Side-chain changes in a minibinder designed against an acyl carrier protein

The target is an acyl carrier protein from Planctomycetota, possibly a single domain of it, with the sequence: MDNPSQLANLEAAESKIIEYLKKIVGGAPRPDDSLAVLGVDSVAMAELTFELEKQFSIQIDDDILDVDTIRELTHYVLSRQKQ

The starting design is a 69-residue minibinder with the sequence: NPPPSEEEERNAAVLRLFLLLIKKAKRQGGPSPETLRFIEAARDKAIEAFRDDPEALEAIFDAYADLVQ

Computed backbone of the complex, before any changes:
Amino acid sequence: MDNPSQLANLEAAESKIIEYLKKIVGGAPRPDDSLAVLGVDSVAMAELTFELEKQFSIQIDDDILDVDTIRELTHYVLSRQKQ
Amino acid sequence: NPPPSEEEERNAAVLRLFLLLIKKAKRQGGPSPETLRFIEAARDKAIEAFRDDPEALEAIFDAYADLVQ
């Protein structure tokens, strides 16, 4: 897999996550925004984790609770996808 | 064999999230009031999702009780 393809996958995944978060919390979420500061509550987090598992074919684990920003969430998701 | 439904998978994810939140709060020396509200909302969602599963309900109640004493 080429570096350009990996960059495209990262950018596509981040855009998907941002679009979904915009539907949940509104406004204009940005990659450096914290999920907690954006107001992702327990209902939103449950829906978010379900969508992430479905869209990216991953299984969420304890490490997701150490994720702070949308950028970090994207890296977390892609790291589980390559397993 | 019926395939697992999306609802069953979503319910499992809710329960898993609730248990992860409990674990994190205990590691941090207890939840803040805001974190406790977040945990309690997840608890209520998990109870609704698993209302016909006594083993799951026991796990939910035990985990919450252990957190709050």

All structures and effects on binding described here are computed predictions, not laboratory measurements.

The Leu20Met variant is predicted to bind the target about as well as the starting design, which remains the current lead. On the binder's first helix, Leu20 rests against target Asp61 and Asp62. Methionine meets the same residues, so one nonpolar side chain appears simply to stand in for another.

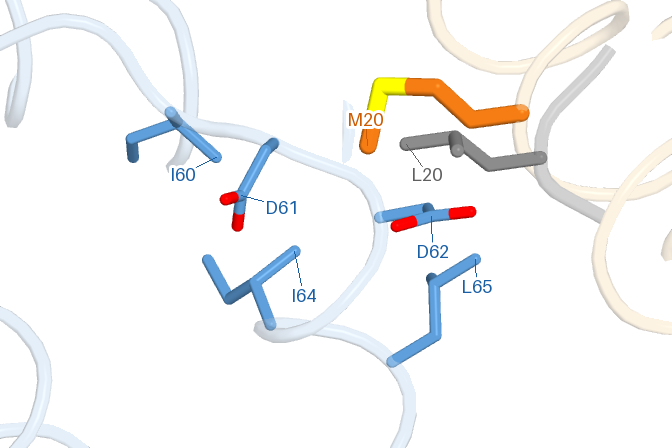
Leu20Met is shown with the old side chain in gray, the new one in orange, and target residues, including Asp61, Asp62 and Leu65, in blue. The close-ups each come from a single predicted structure, whose polar contacts are dashed; the text goes by what most predictions agree on, which may be fewer bonds.

Changing the first helix by Glu6Met has no net effect on predicted binding, and the change is set aside. Glu6 forms a salt bridge with target Lys54, whereas methionine finds no lasting partner. Binder Arg10 gains packing against target Glu47, but the simplest reading is that the lost bridge contributes little.

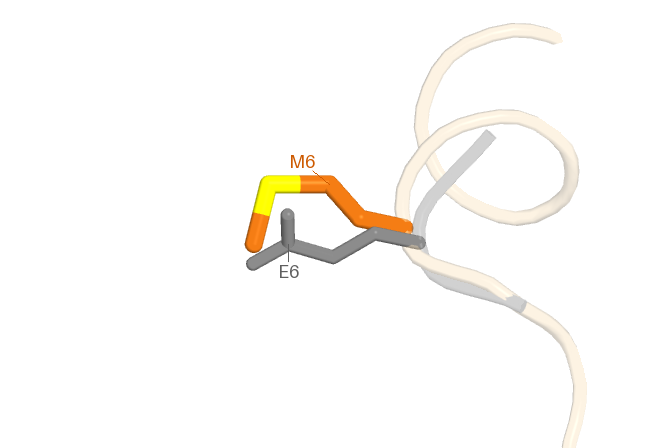
Glu6Met is shown with the old binder laid onto the new pose and no target residue near enough to draw.

For Ala41Tyr, the computed comparison with the current lead comes out worse, so alanine stays. Binder Ala41, on the second helix, only grazes target Ser42. The variant cannot be placed reliably on the target, so no contacts explain the loss, although the rigid ring may be too large for the site.

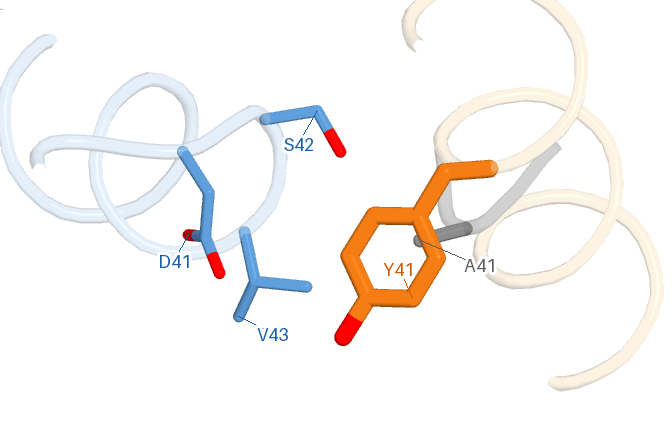
Ala41Tyr is shown beside target Asp41, Ser42 and Val43.

Relative to the current lead, Ala41Gln is expected to bind about the same and is not adopted. Glutamine turns alanine's marginal contact with target Ser42 into a hydrogen bond. A longer, flexible side chain seems to fit, but the bond may only repay the cost of taking polar groups out of water.

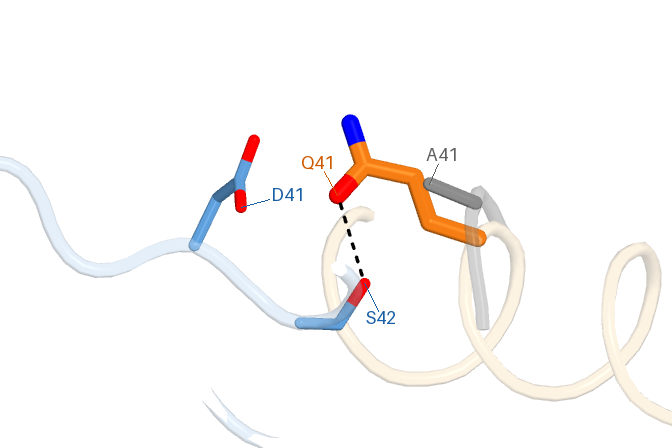
Ala41Gln is shown with target Asp41 and Ser42.

The Glu6Asp variant is predicted to bind about as well as the current lead, which is retained. Aspartate keeps the negative charge on a shorter side chain, but loses the salt bridge to target Lys54 and makes no other persistent contact. As with methionine, the bridge appears dispensable.

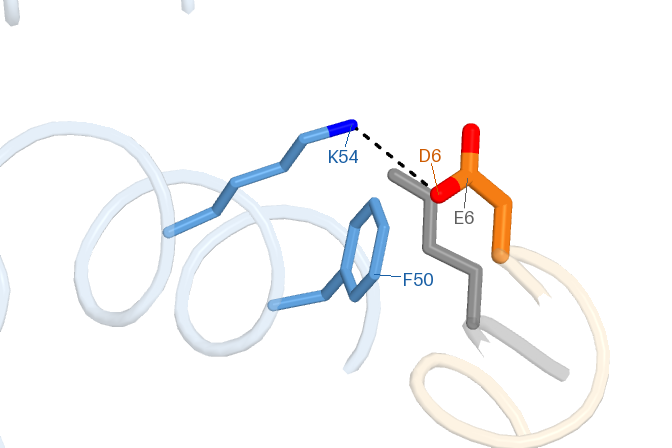
Glu6Asp is shown near target Phe50 and Lys54.

Changing the second helix by Phe38Val impairs predicted binding, and phenylalanine is kept. Its ring lies against target Asp41 and Ser42, where a loop runs into a helix. With valine, the binder's placement becomes uncertain, plausibly because a short, branched side chain cannot cover the same surface and is less suited to a helix.

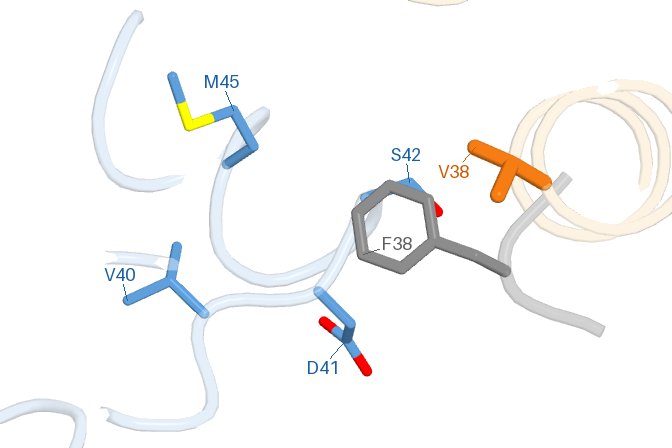
Phe38Val is shown with target Val40, Asp41, Ser42 and Met45.

For Arg10Tyr, the computed comparison with the current lead comes out even, and arginine stays. From the first helix, Arg10 forms a salt bridge with target Glu47 and leans on target Phe50. Tyrosine lies against both without the charge pairing, which suggests that covering this surface serves about as well.

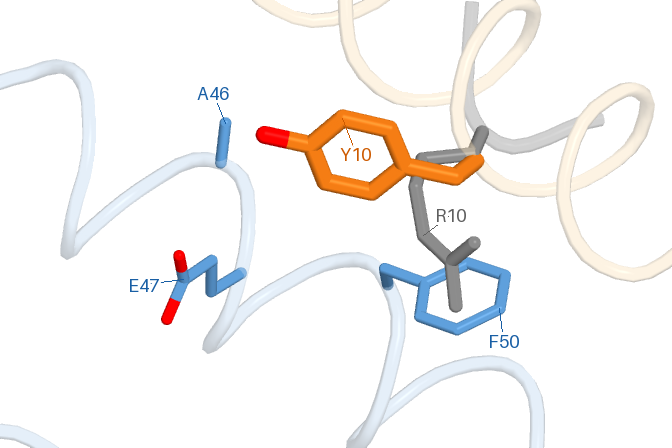
Arg10Tyr is shown beside target Ala46, Glu47 and Phe50.

Relative to the current lead, Leu17Arg is expected to bind worse and is dropped. Leu17, on the first helix, sits against the nonpolar target residues Met45 and Ala46, while the arginine variant has no dependable bound arrangement. Although the target is acidic, this patch probably tolerates a buried charge poorly.

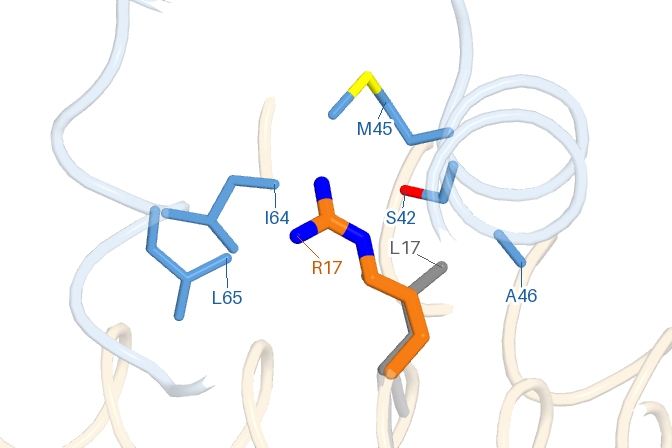
Leu17Arg is shown among target Ser42, Met45, Ala46, Ile64 and Leu65.

The Val14Tyr variant is predicted to bind more tightly than the current lead and replaces it. Val14, on the first helix, scarcely reaches target Ala46. Tyrosine extends across target Ala46 and Glu47 and forms a hydrogen bond with the latter. The gain plausibly comes from a ring that fills unused space while bringing a hydroxyl to an acidic partner.

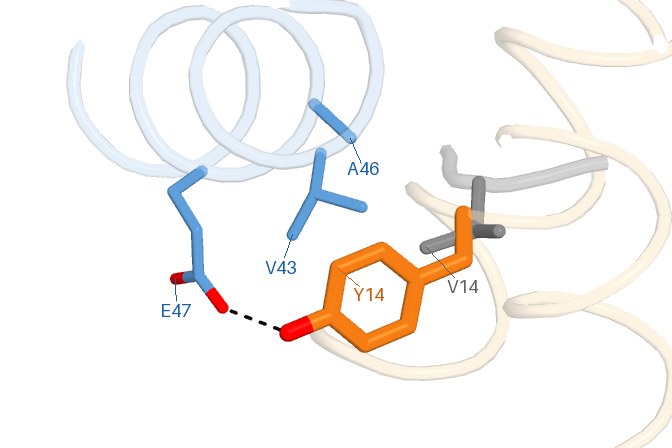
Val14Tyr is shown with target Val43, Ala46 and Glu47.

Changing the binder by Leu17Tyr enhances predicted binding, and the change is carried forward with Tyr14. In the current lead, leucine contacts target Ser42, Met45 and Ala46. Tyrosine keeps these partners and also reaches target Thr49 and Leu65. Unlike arginine, it adds size without charge, which appears to suit this largely nonpolar surface.

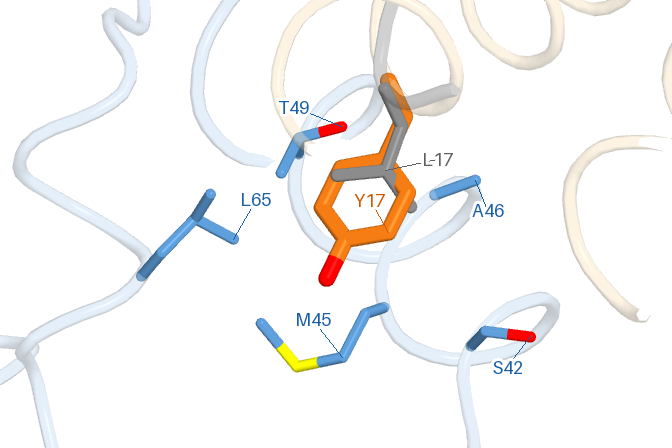
Leu17Tyr is shown among target Ser42, Met45, Ala46, Thr49 and Leu65.

For Tyr14Phe, the computed comparison with the current lead comes out worse, so tyrosine stays. Phenylalanine still covers target Ala46 and Glu47 but cannot form the hydrogen bond to Glu47. Because only the hydroxyl is removed, the result points to that bond as part of the benefit of Tyr14.

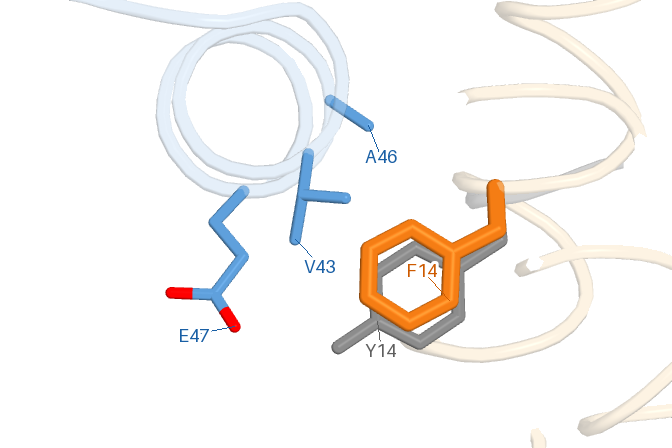
Tyr14Phe is shown beside target Val43, Ala46 and Glu47.

Relative to the current lead, Tyr17Asn is expected to bind far worse and is discarded. Asparagine forms a hydrogen bond to the backbone of target Ser42 and still touches Ala46, but gives up Met45, Thr49 and Leu65. The new polar bond seems a poor exchange for the broad coverage of the ring.

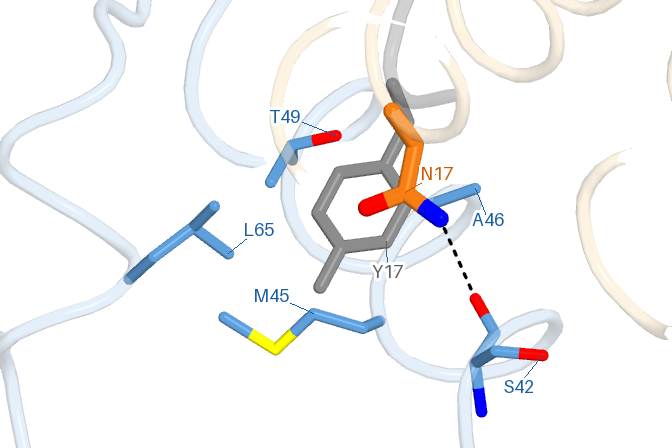
Tyr17Asn is shown with target Ser42, Met45, Ala46, Thr49 and Leu65.

The Tyr14Lys variant is predicted to bind much less tightly than the current lead and is not kept. Lysine could in principle pair with target Glu47, yet it only brushes that residue, and both the ring's packing and its hydrogen bond disappear. An opposite charge nearby apparently cannot replace a close fit.

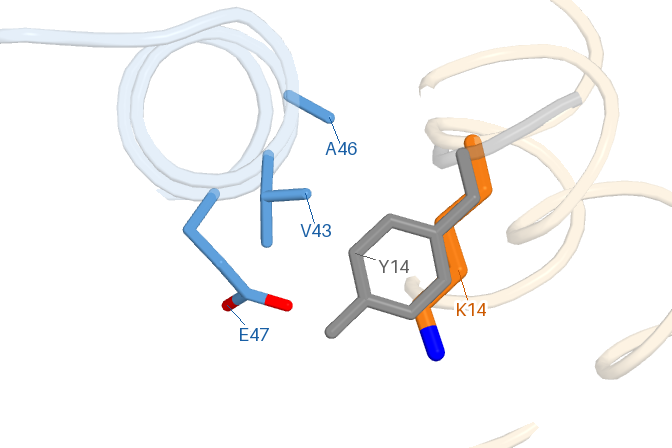
Tyr14Lys is shown near target Val43, Ala46 and Glu47.

Changing the binder by Ala41Leu enhances predicted binding, and leucine joins Tyr14 and Tyr17 in the current lead. Where alanine only skims target Ser42 and Val43, leucine settles against target Asp41 and Val43. Binder Lys23 also gains a salt bridge with target Asp62, so part of the benefit may be indirect. Leucine may suit the site by being less polar than glutamine and smaller than tyrosine, though both were tried in the starting design.

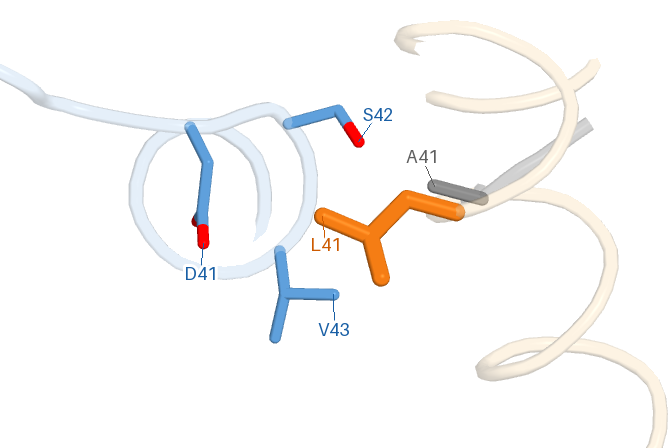
Ala41Leu is shown with target Asp41, Ser42 and Val43.

For Tyr14Lys, now made alongside Leu41, the computed comparison with the current lead again comes out far worse, and tyrosine is retained. Lysine makes only glancing contact with target Ala46 and Glu47, and the hydrogen bond is lost. Binder Arg10 gains a salt bridge with Glu47, but this evidently does not compensate.

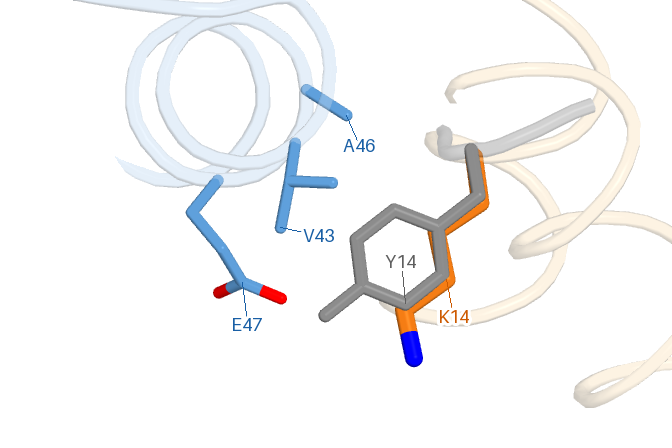
Tyr14Lys is shown beside target Val43, Ala46 and Glu47.

Relative to the current lead, Leu20Met is now expected to bind better and is adopted. Methionine keeps leucine's contacts with target Asp61 and Asp62 and adds nonpolar contact with Leu65. The same change was neutral in the starting design, where it did not reach Leu65. The intervening changes may position it more favorably, although no variant shows which is responsible.

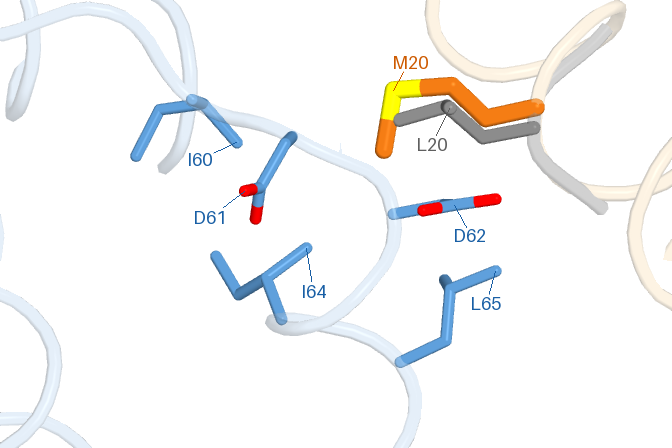
Leu20Met is shown among target Ile60, Asp61, Asp62, Ile64 and Leu65.

The Gln28Glu variant is predicted to bind about as well as the current lead, and glutamine stays. Neither side chain at this first-helix position engages the target consistently, so the added negative charge is probably too remote to matter.

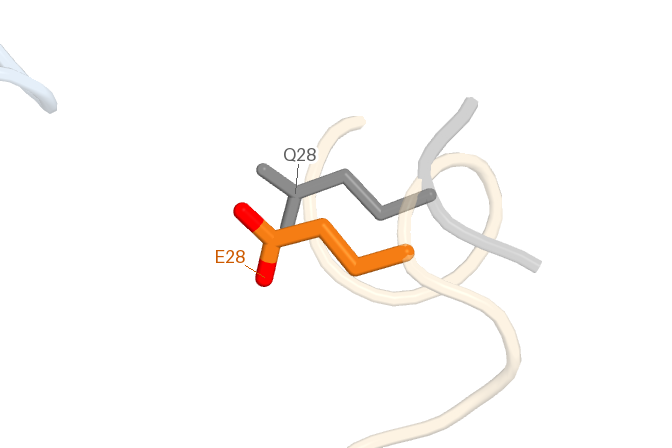
Gln28Glu is shown with no target residue close enough to draw.

The best design overall carries Val14Tyr/Leu17Tyr/Leu20Met/Ala41Leu and is predicted to bind far better than the starting design, with a confidently modelled interface. Its sequence is: NPPPSEEEERNAAYLRYFLMLIKKAKRQGGPSPETLRFIELARDKAIEAFRDDPEALEAIFDAYADLVQ

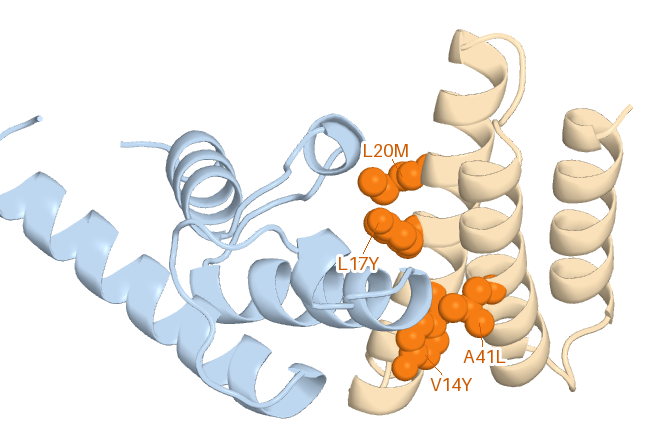
The final complex is shown with the target in pale blue, the binder in pale orange, and the side chains that differ from the start as orange spheres.

Against this acidic target, the predictions favor uncharged, closely fitting side chains at the center of the interface. On the binder's first helix, position 14 is best served by tyrosine, which covers target Ala46 and offers a hydroxyl to Glu47. Position 17 favors a large aromatic residue spanning target Ser42, Met45, Ala46, Thr49 and Leu65. With the other retained changes present, position 20 favors methionine, which joins binder Leu21 and Lys24 around target Leu65. On the second helix, the preferred residues are phenylalanine at position 38, against target Asp41 and Ser42, and leucine at position 41, against target Asp41 and Val43.

Around this center, the final model has binder Glu6, Glu9, Arg10 and Ala13 against target Phe50, and the changes tried at positions 6 and 10 make little difference. Binder Arg16 and Lys24 form salt bridges with target Glu53 and Asp66, respectively, though no variant tests their value. The predictions disfavor lysine or loss of the hydroxyl at binder position 14, arginine or a small polar residue at 17, valine at 38 and, at least in the starting design, a ring as bulky as tyrosine at 41.